An exposed protein strand poses a double problem for a binder: its backbone needs hydrogen-bond partners in the right register, while the side chains beside it mix greasy and charged surfaces. This site on bacterial hydroxyproline-2-epimerase presented such strands to a 68-residue minibinder.

Target sequence: MKDPDKCIGGFPKFSIQGRKFINTMKTVQVIDSHTEGEPTRVVVVGGPELGEGSISEKCDRFVTEFDHFRSAVINEPRGSEILVGALLMEPKSKECLCGVIFFNNVGVLGMCGHGTIGLMITLVHLGRIQPGRHMVETPAGIVEAELHTDHSVTVWNVPSFREIKTSP

Starting binder: MSVEIWYALILLDEEGNLIFFIRFKDPEEGEKIFAYAYNLDDDDDDDKDKVEAEFDEDGNLVIDIDEL

All structures and binding effects described here were computed, and none was measured. The binder's first strand paired with the target from Lys26 to His34, and its fifth from Lys13 to Gln17. Each mutant carried swaps in the binder and was compared with the reference, the best design so far, initially the starting one.

## Mutant 1

Isoleucine 5 to threonine, leucine 12 to phenylalanine and phenylalanine 24 to tyrosine were predicted to bind far worse. The threonine added a hydrogen bond to target His125, the phenylalanine traded target Phe69 for Ala72, and the tyrosine loosened its contact with target Pro12. Extra polarity at two greasy contacts may have been costly.

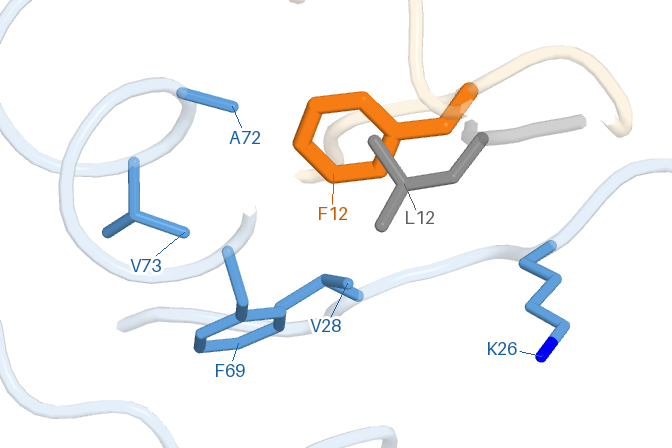
Leucine 12 to phenylalanine near Val28, Phe69 and Ala72, with the old side chain gray, the new one orange and target residues blue. Throughout, dashed lines are the polar contacts of just the one model drawn; the text goes by what most predictions agree on, which may be fewer bonds.

## Mutant 2

With tyrosine 7 to valine and leucine 61 to valine, predicted binding was worse. Binder Val7 still touched target Phe11 and Pro12, but lost Ile31 and the hydrogen bonds to Lys2 and His125. Binder Val61 kept its contacts, making the first swap the likelier cause.

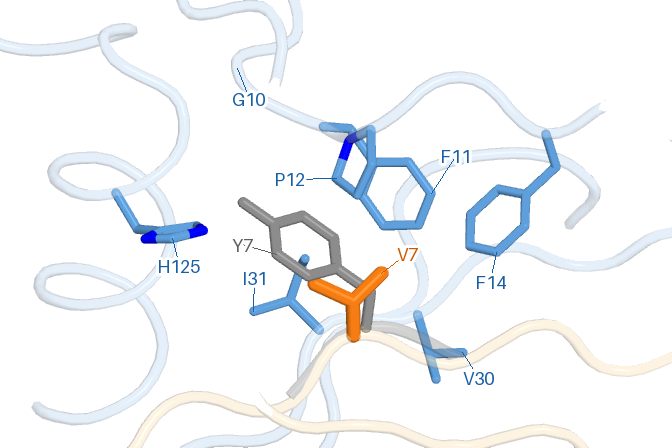
Tyrosine 7 to valine beside target Phe11, Pro12, Ile31 and His125.

## Mutant 3

Phenylalanine 21 to glutamate, phenylalanine 24 to tryptophan and aspartate 64 to histidine left predicted binding about the same. Binder Glu21 replaced ring contacts against target Arg41 and Arg78 with a salt bridge to Arg41 and a hydrogen bond to Asn75, though nearby target Asp32 may have repelled it. The tryptophan covered target Phe11 and Pro12, while the histidine only grazed Gln17.

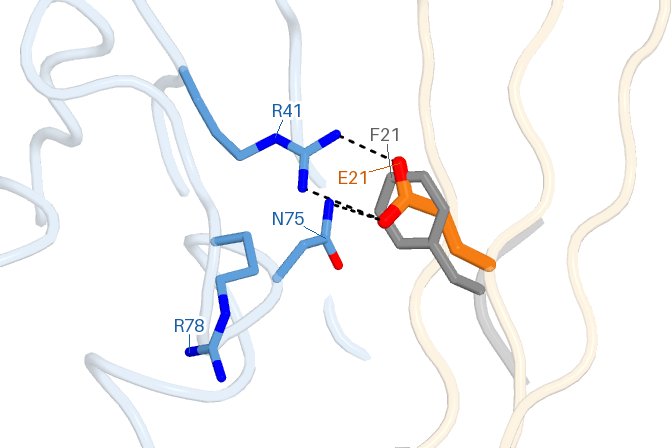
Phenylalanine 21 to glutamate near target Arg41, Asn75 and Arg78.

## Mutant 4

Methionine 1 to arginine, phenylalanine 20 to tyrosine and leucine 61 to tyrosine also made little predicted difference. The binder's tip let go of target Thr35 and Glu36, while its Tyr20 reached target Met25. Binder Tyr61 lost target Phe14 but preserved the backbone pairing, which perhaps mattered more.

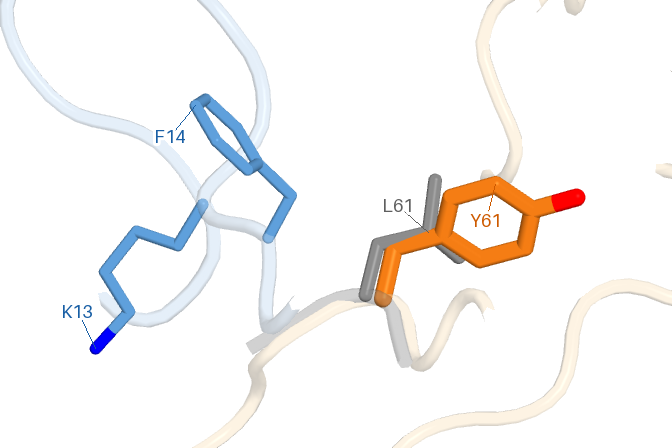
Leucine 61 to tyrosine beside target Lys13 and Phe14.

## Mutant 5

Glutamate 4 to arginine with asparagine 39 to glycine was predicted to bind far worse, and the complex could not be modelled reliably. Binder Glu4 had paired with target His34 through its backbone, and binder Asn39 had no lasting target contact, so the contacts offered no explanation.

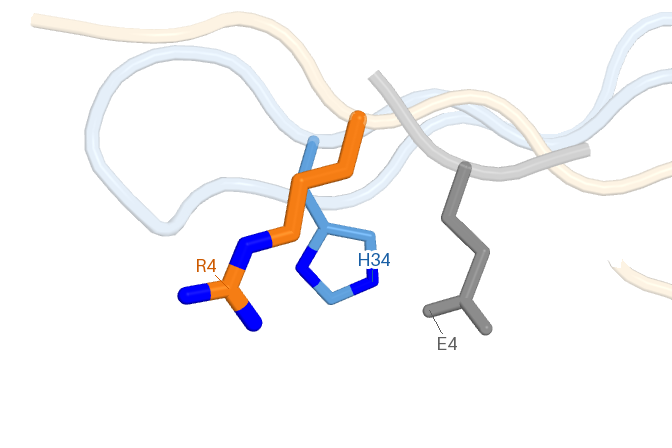
Glutamate 4 to arginine beside target His34.

## Mutant 6

Tyrosine 38 to glutamate, asparagine 39 to serine and asparagine 60 to aspartate gave far worse predicted binding, again with an uncertain placement. Of the original residues, only binder Asn60 had steadily touched the target, at Lys13. Both this mutant and the previous one altered the binder's third strand, which may have supported its fold.

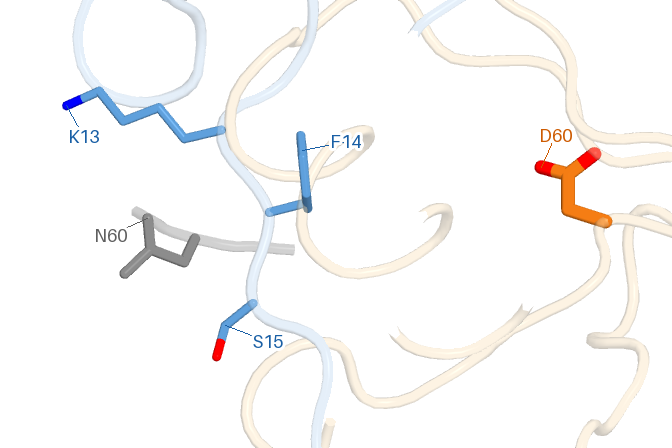
Asparagine 60 to aspartate, overlaid on the reference pose, near target Lys13, Phe14 and Ser15.

## Mutant 7

Tyrosine 7 to lysine and glycine 16 to glutamate were predicted to bind worse. The lysine bonded to the backbone of target Gly10 and touched Phe11, but gave up Pro12, Ile31, Lys2 and His125. In a binder loop, Glu16 gained a salt bridge to target Lys26 and a hydrogen bond to His68, apparently too little to compensate.

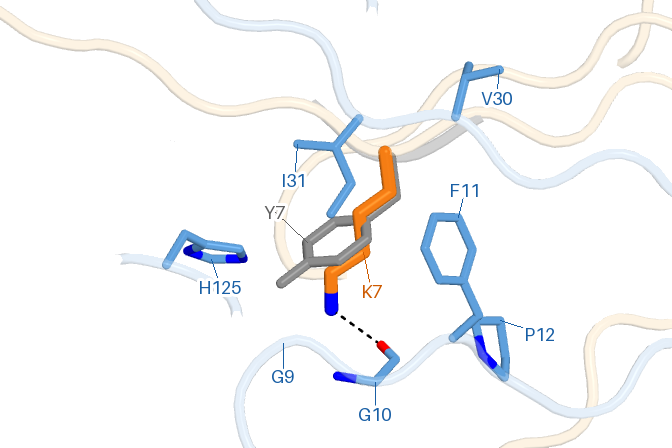
Tyrosine 7 to lysine near target Gly10, Phe11 and His125.

## Mutant 8

After leucine 9 to tyrosine and aspartate 64 to glutamate, the design was expected to bind worse. The tyrosine retained target Phe11 and Phe14, added Thr27 and Gln29, and bonded to the Pro12 backbone. The glutamate stayed against target Gln17. However, binder Leu11 lost target Phe21 and Thr27, so the larger ring may have disturbed its neighbours.

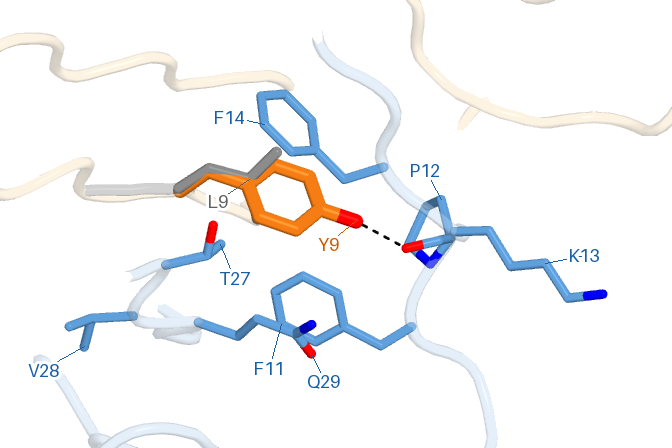
Leucine 9 to tyrosine among target Phe11, Pro12, Phe14, Thr27 and Gln29.

## Mutant 9

Leucine 12 to phenylalanine, glycine 16 to alanine and aspartate 26 to valine were predicted to bind about as well as the reference. Binder Phe12 again lay against target Val28 and Ala72, suggesting that it alone did not explain mutant 1. The alanine made no lasting contact, and the valine gave up a seemingly dispensable salt bridge to target Lys2.

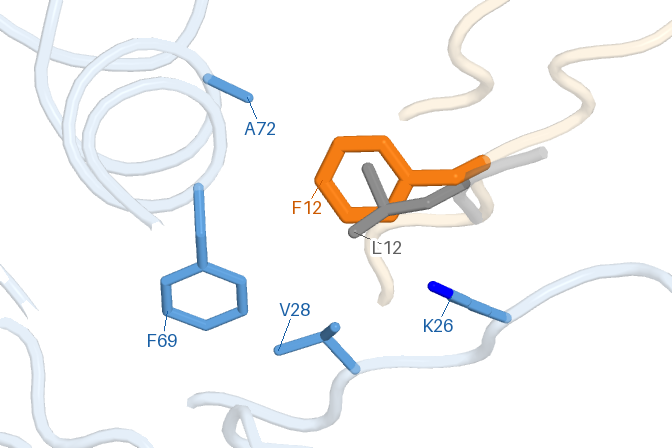
Leucine 12 to phenylalanine near target Lys26, Val28, Phe69 and Ala72.

## Mutant 10

Phenylalanine 55 to tyrosine, valine 62 to histidine and aspartate 66 to asparagine barely moved the prediction. The tyrosine reached target Lys6, and the histidine bonded to Ser15. Near the binder's end, Asn66 lost the salt bridge to target Arg19 but still bonded to its backbone. Gains and losses may have balanced.

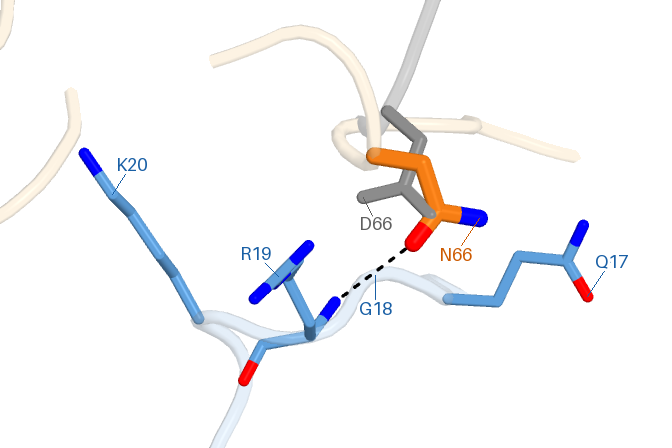
Aspartate 66 to asparagine beside target Gly18, Arg19 and Lys20.

## Mutant 11

Tyrosine 7 to tryptophan with leucine 11 to methionine was predicted to bind worse. The methionine exchanged target Thr27 for Ile16. The tryptophan spread across target Gly10, Phe11, Pro12, Ile31, His125 and Leu126, but without the tyrosine's hydrogen bonds. Every replacement of binder Tyr7 had lost these, suggesting that its hydroxyl mattered, although each came with another swap.

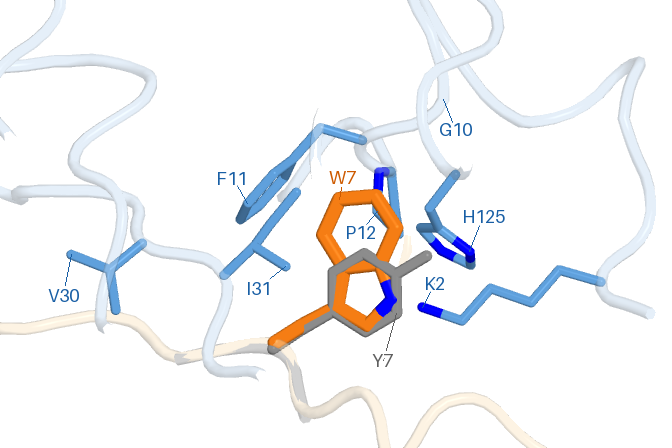
Tyrosine 7 to tryptophan among target Phe11, Pro12, Ile31 and His125.

## Mutant 12

Leucine 18 to proline and aspartate 66 to serine were predicted to bind far better, and this mutant became the reference. Where the leucine had made no steady contact, binder Pro18 rested against target Ala72 and Arg78, perhaps also stiffening its loop. Binder Ser66 kept only target Gly18, losing its bonds to Arg19 and Lys20, while binder Phe20 reached Arg19 and Leu11 shifted toward target Ile22. Neither swap was tested alone.

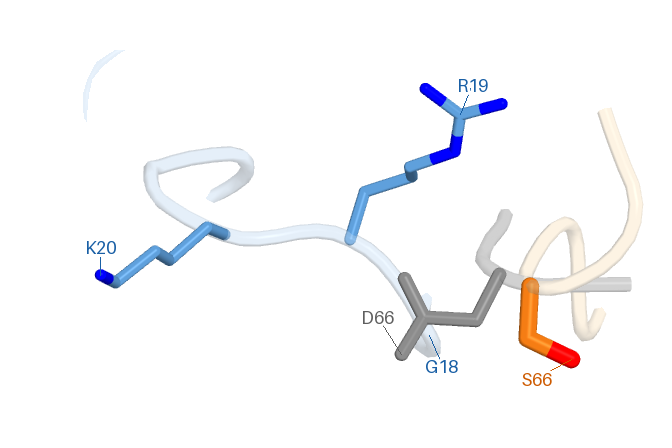
Aspartate 66 to serine beside target Gly18, Arg19 and Lys20.

## Mutant 13

Predicted binding was far worse with phenylalanine 21 to aspartate, isoleucine 22 to glutamate and glycine 59 to lysine. The aspartate formed a salt bridge to target Arg41, as the tolerated glutamate had in mutant 3, and the lysine found no partner. Binder Glu22 abandoned target Ile16, and binder Leu9 lost Phe11, Ile16 and Thr27. A charge beside this greasy cluster plausibly disrupted it.

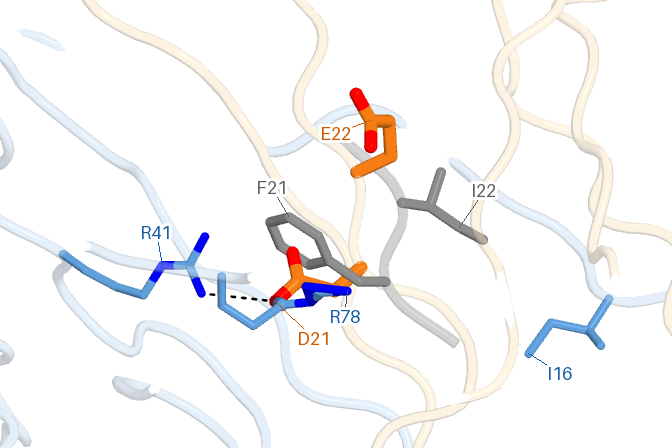
Phenylalanine 21 to aspartate and isoleucine 22 to glutamate, with target Ile16, Arg41 and Arg78.

## Mutant 14

Aspartate 45 to proline, aspartate 47 to glutamate and phenylalanine 55 to tryptophan were predicted to bind better, and all were carried into the new reference. On the binder's fourth strand, Trp55 met target Pro12 instead of Lys6; aromatic faces often stack well on proline. The loop swaps contributed little direct contact, with binder Pro45 just brushing target Pro77 and Glu47 making none.

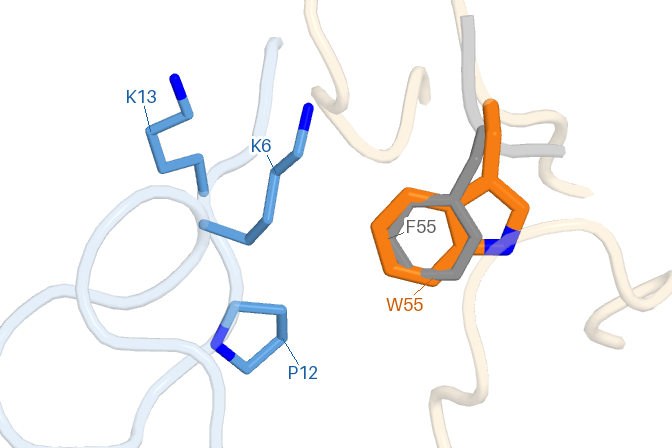
Phenylalanine 55 to tryptophan near target Lys6, Pro12 and Lys13.

## Mutant 15

Glutamate 14 to aspartate, asparagine 60 to aspartate and leucine 61 to valine made for worse predicted binding. Binder Asp14 lost a faint contact with target Thr24, Asp60 kept target Lys13 but lost Phe14, and Val61 preserved its pairing and packing. Binder Pro27 also left target Pro12, so thinner coverage of this patch was a possible cause.

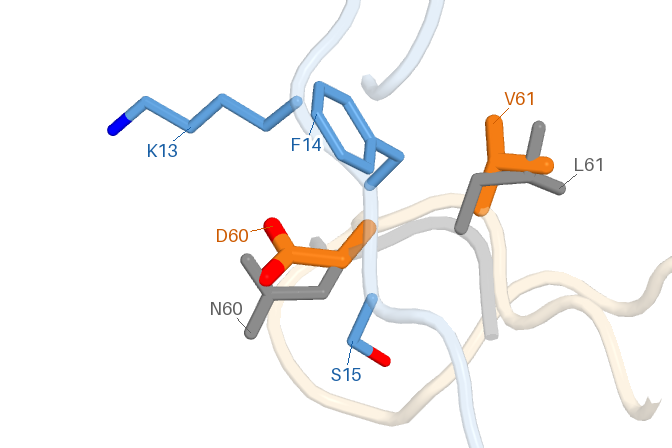
Leucine 61 to valine and asparagine 60 to aspartate along target Lys13, Phe14 and Ser15.

## Mutant 16

Leucine 12 to isoleucine and proline 45 to aspartate left predicted binding essentially unchanged. The isoleucine kept the backbone bond to target Lys26 and the contact with Val28, and the restored aspartate touched target Pro77. This suggested that binder Pro45 had not been essential to mutant 14's gain.

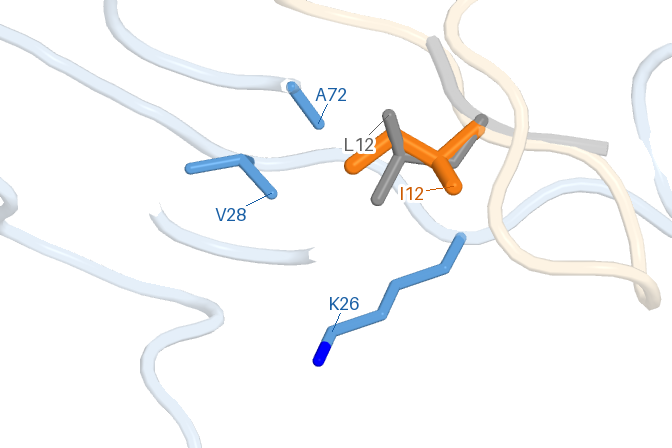
Leucine 12 to isoleucine beside target Lys26, Val28 and Ala72.

## Mutant 17

Isoleucine 5 to tyrosine with isoleucine 10 to aspartate was predicted to bind far worse. The tyrosine kept target Ser33 and His125 and bonded to the Ile121 backbone. The aspartate gained a salt bridge to target Arg78 but lost Val73 and lay against Val28. Stripping water from a charge there may have cost more than the bridge returned.

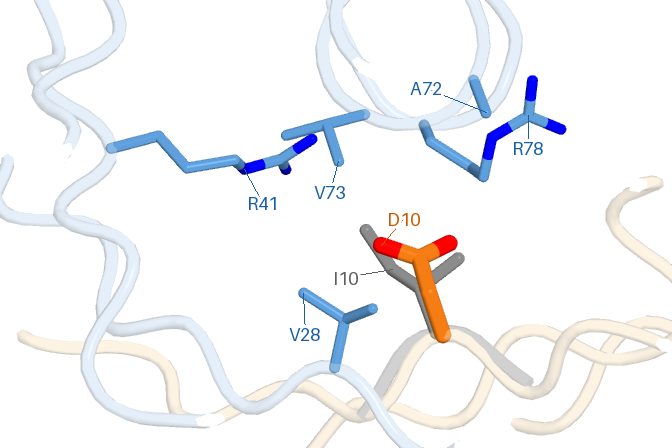
Isoleucine 10 to aspartate near target Val28, Val73 and Arg78.

## What the predictions favored

The best design overall was mutant 14, which was predicted to bind far better than the start and had a confidently modelled interface. It carried Pro18, Pro45, Glu47, Trp55 and Ser66.

Final binder: MSVEIWYALILLDEEGNPIFFIRFKDPEEGEKIFAYAYNLDDDDPDEKDKVEAEWDEDGNLVIDISEL

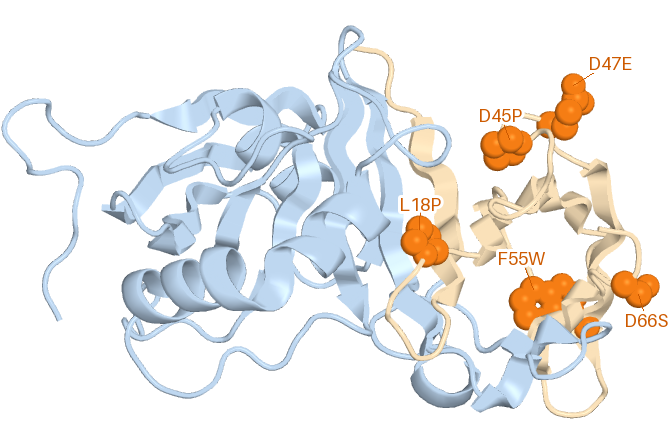
The final complex, with the target pale blue, the binder pale orange and side chains changed from the start as orange spheres.

The predictions favored backbone pairing on two fronts, binder positions 4 to 12 along target His34 to Lys26 and positions 61 to 65 along Lys13 to Gln17, with hydrophobic side chains around them. In the binder, that meant Ile5 against target His125, Ile10 against Val73, and Leu9, Leu11 and Ile22 around Ile16. Position 7 did best as tyrosine, covering target Phe11 and Pro12 while bonding to His125, and position 12 accepted leucine, isoleucine or phenylalanine. The gains came with binder Pro18 against target Ala72 and Arg78, paired with a small Ser66, and with Trp55 against target Pro12.

Since swaps came in groups, the cautions remained inferences. The predictions argued against charges at binder positions 10 and 22, hydroxyl-bearing replacements at 5, extra bulk at 9, aspartate at 60 and changes to Asn39. Above all, they favored keeping greasy contacts intact, since no mutant that gained a salt bridge through a swap was predicted to bind better.